# Editing a minibinder against a bacterial thioredoxin-like fold domain-containing protein

Target sequence: MGQSDVTQIKVAGQAVGIIGLNAVLKDIEARKEGMSDQEIRDELMKRLSRSNYIPDKVKSGYGDAFLREFKKLIGAPFEEEVIDGLDVKILGPGCVNCDRLEMEVMSAMSELKLQGSIDHVREIKEIGKYGVMGTPALVINGKIKSVGRVPPRAQIKEWLKSVQ

Starting binder: SKKEINRILREMRKELERVAPKDPRVAFAYYQQFSVPLRELMKESPNPDIEAFMREVRAFLQRALQ

Backbone model:
């Protein structure tokens, strides 16, 4: 079992996974002395464009998002951004069924050609805020759809379609 | 540019084969990267190499349950 450096971020209201983001953010944090926000933004864009698809038309939105993630890392103020469309949460402390549910949602979204975020919430305190009585739990656009099981993919697809 | 797109697609295809079986989040990231920007761009003329890669990514996600 391996864990790649993949971080889901919000770009112009849409969720997108970025390969290698954490490594670049930490490297720049270590070297940030004397860098302006614009210099940090430009460096993030340059380095992340090597391994991620960032078309010219949307570069400005990506740059804003990268700088926002840097500010989150260093504890500086940042503007929150609302995601348009699907917001899926998988609640669970990292069990096998929790991972399976995450994969089933990824598969279902790709089959339906839907865009949206998938977040696996693992911290017990954060899970507790939802008031669920078991894990894994599936939450779609703030509504709890399933608790304590991995629903069939067909059911997940129906729920995803119903919020479109 | 065509050369830049082809370079990125080659790298992503290698990563998909090497790492994505162990961590399907890599394949989903590629799905997102090409789905989000392409919603605005695909009204013009689709890039056949990108479309082929997207089919590979979706097929991979279908089979991620190993």
């Amino acid at each position: 079992m391996g864990q790649s450096d993949v971080t889901q971020i919000k770009v112009a209201g849409q969720a997108v996974g970025i390969i290698g983001l954490n490594a670049v953010l930490k490297d720049i944090e270590a070297r940030k002395e004397g860098m302006s926000d614009q210099e940090i933004r430009d460096e993030l864009m340059k380095r992340l464009s090597r391994s991620n698809y960032i078309p010219d038309k949307v570069k400005s939105g990506y740059g804003d998002a990268f700088l926002r993630e840097f500010k989150k890392l260093i504890g500086a103020p940042f503007e929150e951004e609302v995601i348009d469309g699907l917001d899926v949460k998988i609640l669970g402390p990292g069990c096998v069924n929790c991972d399976r549910l995450e994969m089933e949602v990824m598969s279902a979204m790709s089959e339906l050609k839907l865009q949206g975020s998938i977040d696996h919430v693992r911290e017990i305190k954060e899970i507790g805020k939802y008031g669920v009585m078991g894990t894994p739990a599936l939450v779609i656009n703030g509504k709890i759809k399933s608790v304590g099981r991995v629903p069939p993919r067909a059911q997940i697809k129906e729920w995803l379609k119903s919020v479109q | 540019s065509k050369k830049e797109i082809n370079r990125i697609l080659r790298e992503m295809r290698k990563e998909l084969e090497r790492v994505a079986p162990k961590d399907p989040r890599v394949a989903f990231a590629y799905y997102q990267q090409f789905s989000v920007p392409l919603r605005e761009l695909m009204k013009e003329s689709p890039n056949p190499d990108i479309e082929a890669f997207m089919r590979e990514v979706r097929a991979f996600l279908q089979r991620a349950l190993q």

All structures and binding effects here are computed rather than measured, and they may be mistaken.

## 1. L65->K

Q: Binder L65, in helix 3, rests against target M103 and E104. What does L65->K do?

A: Predicted stability is about the same, so the starting binder remains the current lead. The lysine finds no lasting partner. Elsewhere, binder V26 meets target I19 and binder Q62 hydrogen-bonds to the backbone of target R153, while binder R58 leaves target S110. These changes may offset one another.

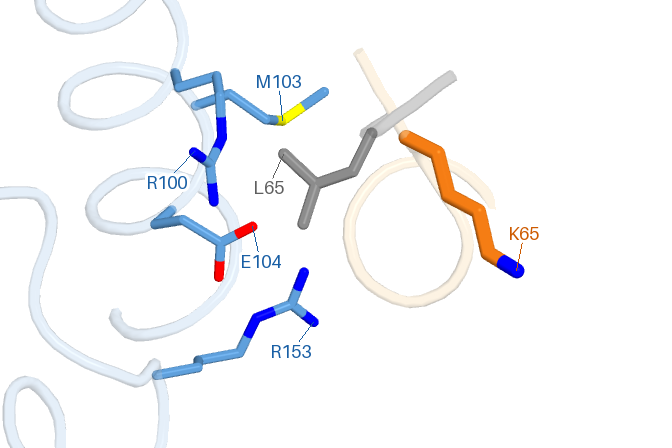
L65->K near target R100, M103, E104 and R153, with the old side chain gray, the new one orange and target residues blue. Only one of the repeated predictions is pictured each time, with dashes for its possible hydrogen bonds; the text follows the consensus of the predictions, so the two can differ.

## 2. R25->Y

Q: Binder R25, in helix 2, hydrogen-bonds to the backbone of target S4 and V6. How does R25->Y fare?

A: The edit is predicted to destabilize the complex greatly and is dropped. No reliable binding arrangement emerges. Tyrosine probably cannot replace arginine's flexible reach, positive charge and hydrogen-bond donors.

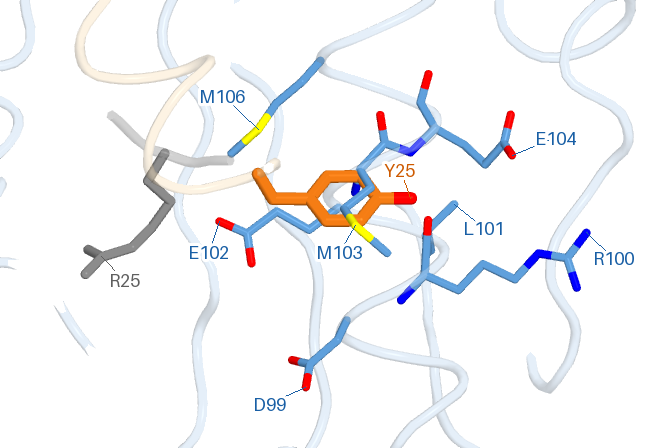
R25->Y overlaid on the earlier pose, near target D99, E102, M103 and M106.

## 3. A29->T

Q: Binder A29, in helix 2, lies against target G17 and I19. What follows from A29->T?

A: A large destabilization is predicted, and the current lead stays. The variant cannot be placed with confidence. Glycine lets a neighbor come very near the target's strand, so even threonine's modest branch may be too bulky.

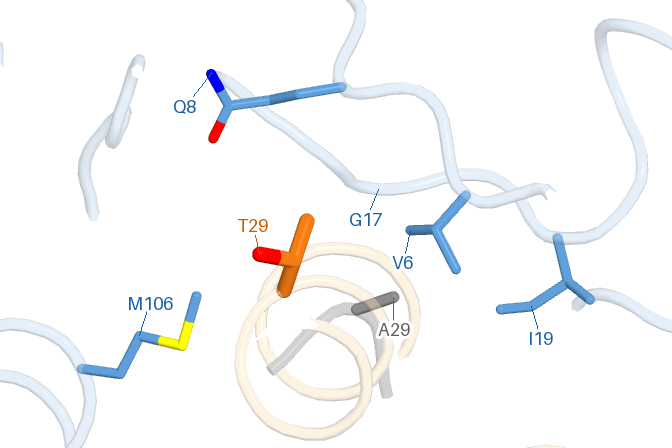
A29->T overlaid on the earlier pose, near target G17 and I19.

## 4. Q62->K

Q: Binder Q62, in helix 3, touches target E111. What happens with Q62->K?

A: The complex is predicted to be about as stable as before, and the edit is not kept. The lysine only grazes target S107, E111 and R153, while binder V26 gains contact with target I19. Any attraction to E111 may be diluted by water or offset by the positive R153.

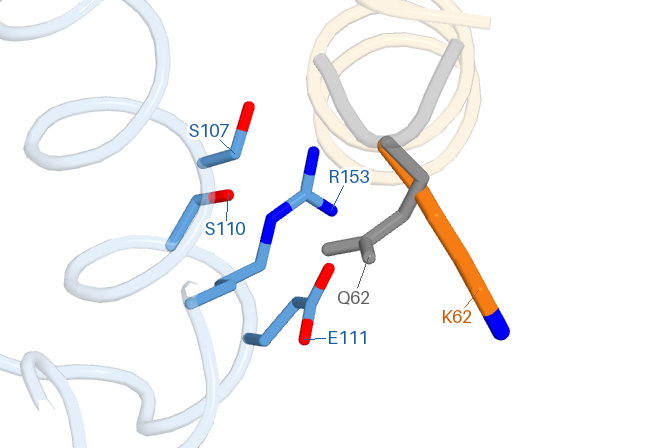
Q62->K near target S107, S110, E111 and R153.

## 5. Q62->R

Q: What about Q62->R, at the same glutamine beside target E111?

A: Predicted stability hardly moves, leaving the current lead in place. Arginine lies against E111 as glutamine does, without a salt bridge. This site seems to accept long polar side chains without rewarding positive charge.

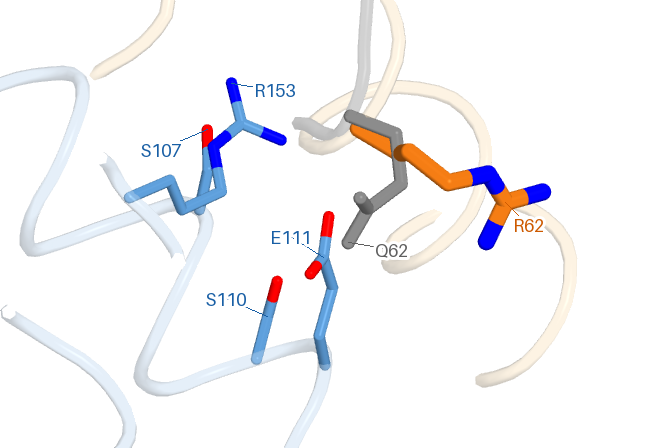
Q62->R near target S107, S110, E111 and R153.

## 6. Q33->Y

Q: Binder Q33, in helix 2, touches target V16 and N52 and hydrogen-bonds to N52 and the backbone of G17 and Y53. What does Q33->Y do?

A: It is predicted to destabilize the complex severely and is discarded. The binder's position becomes uncertain. Glutamine's slim amide both donates and accepts hydrogen bonds, and a bulky ring probably cannot reproduce that geometry.

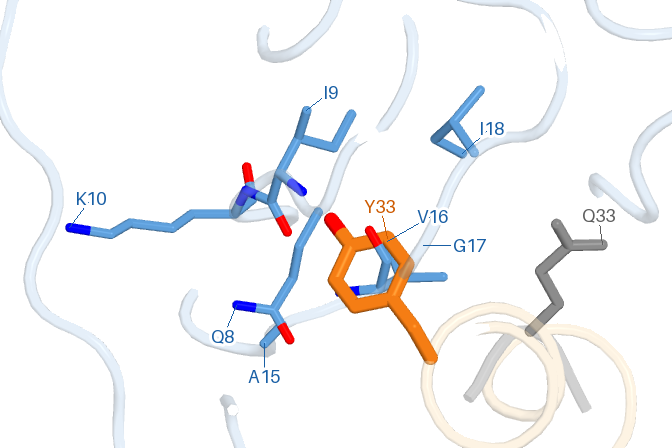
Q33->Y overlaid on the earlier pose, near target A15, V16, G17 and I18.

## 7. A29->R

Q: Binder A29 sits against target G17 and I19. How does A29->R fare?

A: The prediction is a much less stable complex, so alanine stays. Again there is no trustworthy placement. Threonine and arginine differ in charge and shape but are both larger than alanine, which suggests a lack of room.

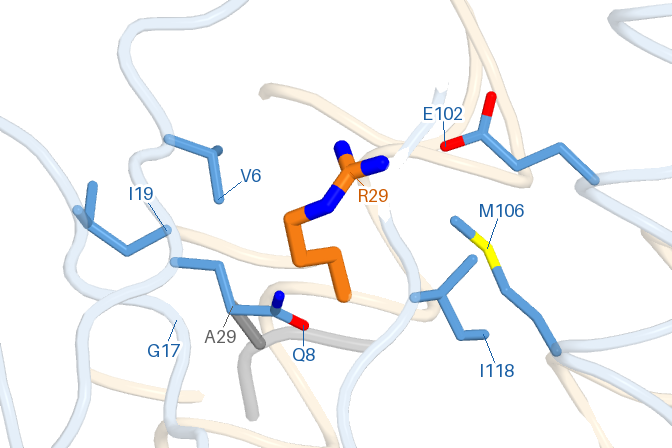
A29->R overlaid on the earlier pose, near target G17, I19, E102 and M106.

## 8. Q33->I

Q: Binder Q33 hydrogen-bonds with target G17, N52 and Y53. What is the effect of Q33->I?

A: The edit is predicted to destabilize the complex sharply and is set aside. No dependable pose is found. Isoleucine could suit target V16, but it would likely cover the nearby polar groups without satisfying them.

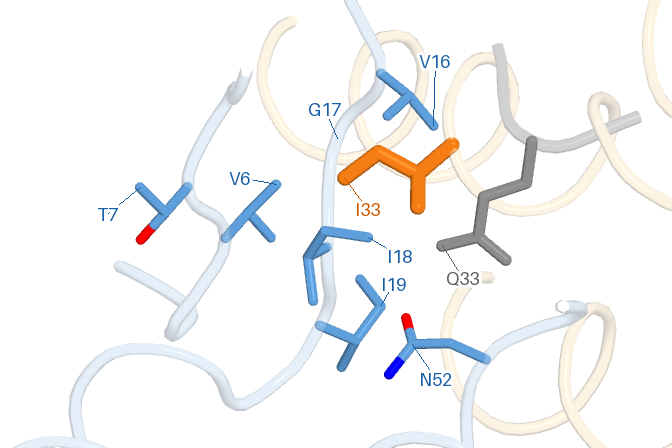
Q33->I overlaid on the earlier pose, near target V16, G17, I19 and N52.

## 9. Q33->L

Q: Q33->L puts a side chain branched farther from the backbone at the same site, beside target V16 and N52. What results?

A: Strong destabilization is predicted here too, and the current lead holds. The binding arrangement is again unresolved. Tyrosine, isoleucine and leucine all lack the amide, so its hydrogen bonding is probably what the site needs.

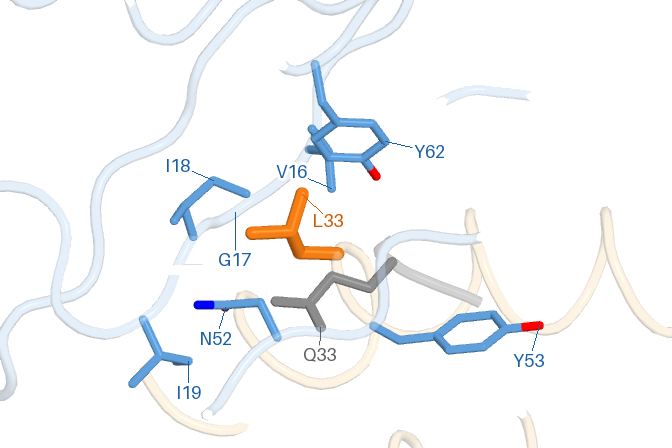
Q33->L overlaid on the earlier pose, near target V16, G17, N52 and Y53.

## 10. F34->K

Q: Binder F34, in helix 2, rests on target Y53. What does F34->K do?

A: This variant is predicted to destabilize the complex greatly and is not kept. Lysine still reaches Y53, but the binder shifts. Binder M12 loses target N52 and Y53, and binder D23 loses its hydrogen bond to target S4. The aromatic ring may brace this region in a way that a flexible, charged chain cannot.

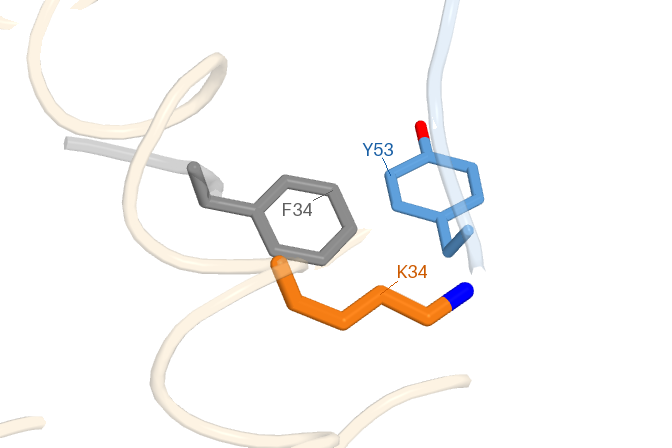
F34->K beside target Y53.

## 11. D23->E

Q: Binder D23, in the loop before helix 2, touches target S4 and hydrogen-bonds to its backbone. How does D23->E fare?

A: Predicted stability falls steeply, so aspartate stays. The variant has no reliable placement. The charge is unchanged, which points to length or geometry. Aspartate often caps the start of a helix, and glutamate may do that job less well.

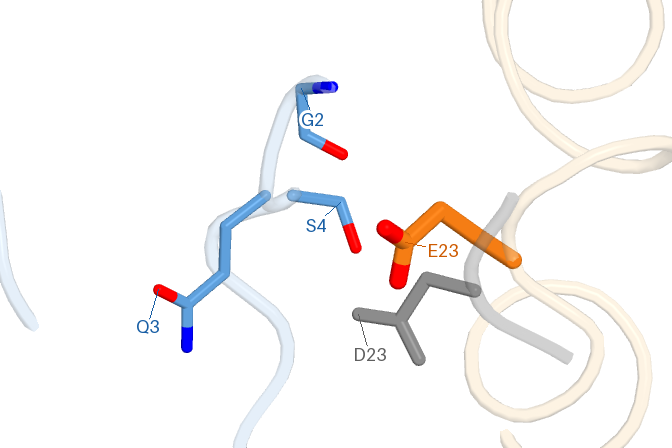
D23->E near target G2, Q3 and S4.

## 12. P37->V

Q: Binder P37, within helix 2, touches target P55. What follows from P37->V?

A: The edit is predicted to stabilize the complex, and this variant becomes the current lead. Valine contacts target Y53, P55 and V58, and the binder shifts. Binder V36 reaches target V58, binder Q32 hydrogen-bonds to the backbone of target A15, and binder R39 to target Q14.

Valine probably covers this nonpolar patch better, and it restores a backbone NH that proline lacks. Meanwhile, binder M12 leaves target N52, binder P24 leaves target M103, and the hydrogen bond from binder D23 to target S4 disappears. Losing that bond alone therefore seems unlikely to explain D23->E.

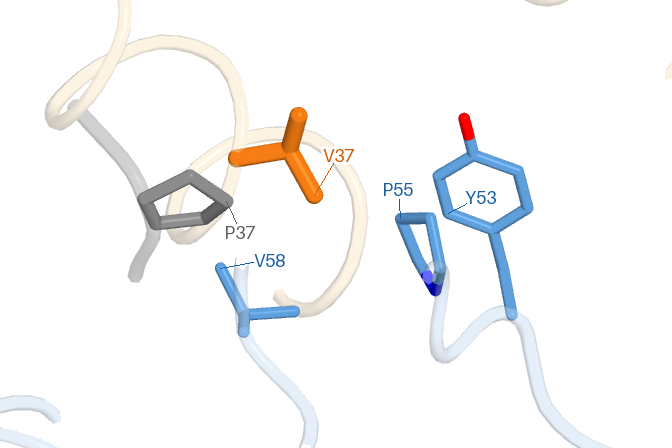
P37->V near target Y53, P55 and V58, with the previous binder overlaid on the variant's pose.

## 13. K14->E

Q: Binder K14, in helix 1, has no lasting contact with the target. What does K14->E do?

A: Stabilization is predicted, and the variant takes over as the current lead, carrying V37 with it. The glutamate has no steady partner either, but the pose moves: binder E15 meets target Y53, binder P24 regains target M103, and binder R25 touches target E102. The effect appears indirect, perhaps through charge balance within the binder; the contacts do not reveal its cause.

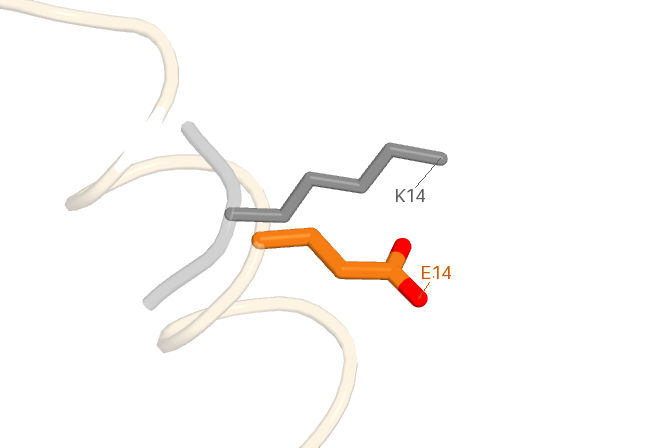
K14->E with the previous binder overlaid on the variant's pose and no target residue near enough to draw.

## 14. F28->L

Q: In the current lead, binder F28 in helix 2 lies against target M106 and I118. How does F28->L fare?

A: It is predicted to destabilize the complex, so phenylalanine stays. Leucine keeps no steady hold on the target. Binder R25 also loses target E102, binder V36 loses target Q14, and binder Q32 loses its hydrogen bond to the backbone of target G116. Leucine is nonpolar but probably too small to fill this site.

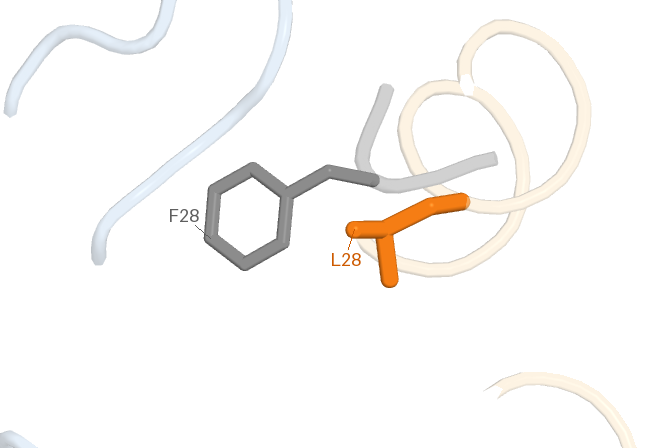
F28->L with the previous binder overlaid on the variant's pose and no target residue near enough to draw.

## 15. I5->T

Q: Binder I5, early in helix 1, has no regular target partner. What happens with I5->T?

A: Predicted stability is essentially unchanged, and the edit is not adopted. Threonine also stays clear of the target, so the added polarity likely matters little to the interface.

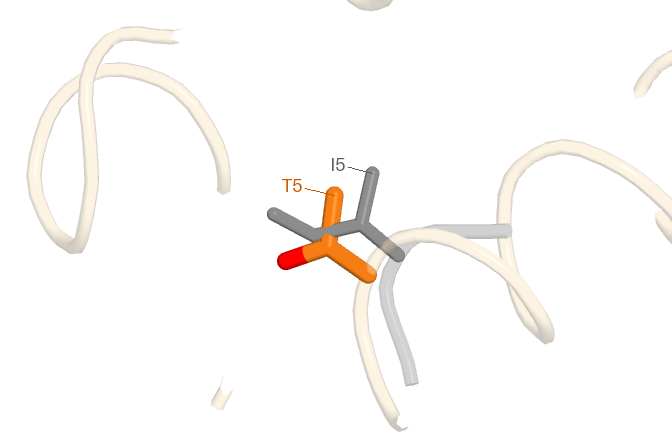
I5->T, with no target residue near enough to draw.

## 16. N6->R

Q: Binder N6, also in helix 1, makes no persistent target contact. What does N6->R do?

A: The variant is predicted to be about as stable as the current lead, which is retained. Despite its length, arginine finds no lasting partner, probably because this position lies away from the interface.

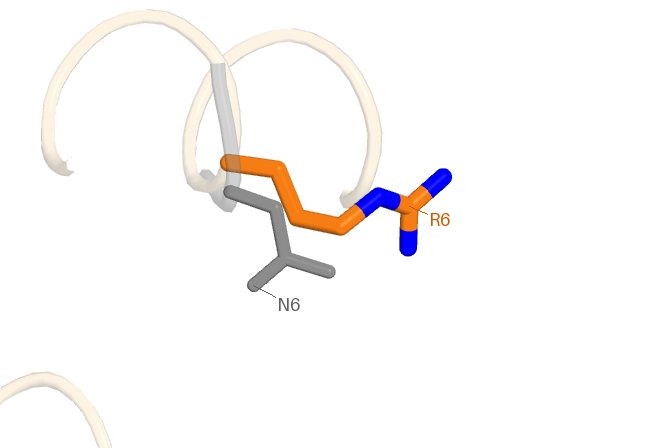
N6->R, with no target residue near enough to draw.

## 17. E15->Q

Q: Binder E15, in helix 1, rests against target Y53. What is the effect of E15->Q?

A: No appreciable change in stability is predicted, and glutamate stays. Glutamine keeps the Y53 contact, suggesting that it depends on the shape the two side chains share more than on charge.

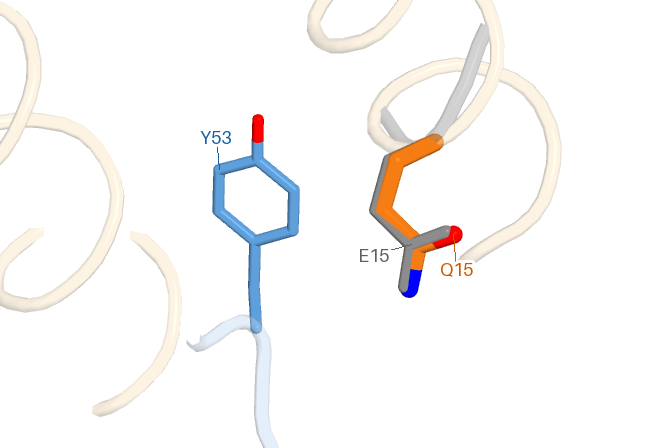
E15->Q beside target Y53.

## The best design

The best design carries P37->V and K14->E, and its confidently modelled complex is predicted to be far more stable than the starting one.

Final binder: SKKEINRILREMREELERVAPKDPRVAFAYYQQFSVVLRELMKESPNPDIEAFMREVRAFLQRALQ

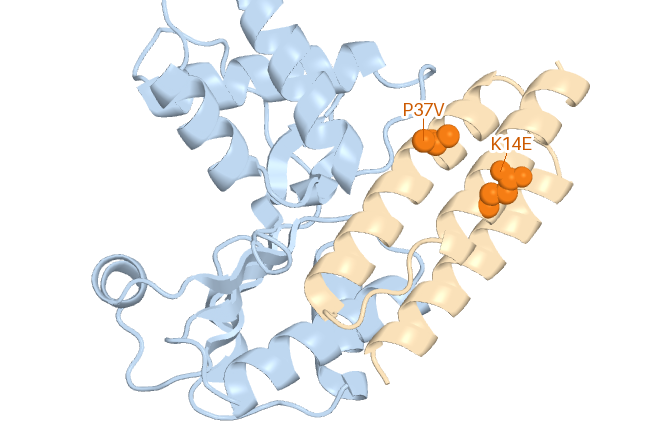
The whole final complex, with the target pale blue, the binder pale orange and the side chains that differ from the start as orange spheres.

## What this target wants

The predictions favor an interface built on binder helix 2. At its center, keep a small residue at 29, against target G17 and I19, and glutamine at 33 for hydrogen bonds to target G17, N52 and Y53. Binder Q32 also bonds to target Q8, G17 and G116, though no edit tests it.

Around these, the predictions favor phenylalanine at binder 28 for target M106 and I118, phenylalanine at 34 for target Y53, and valine over proline at 37 for target Y53, P55 and V58. Arginine suits binder 25, where it forms salt bridges with target D99 and E102 in the final model. Aspartate is preferred at binder 23 and glutamate at 14, possibly for indirect reasons.

Binder positions 5, 6, 15, 62 and 65 tolerate the edits tried, with no predicted gain. The changes to avoid are enlarging A29, removing the amide of Q33, shrinking F28, lengthening D23, and putting tyrosine at 25 or lysine at 34.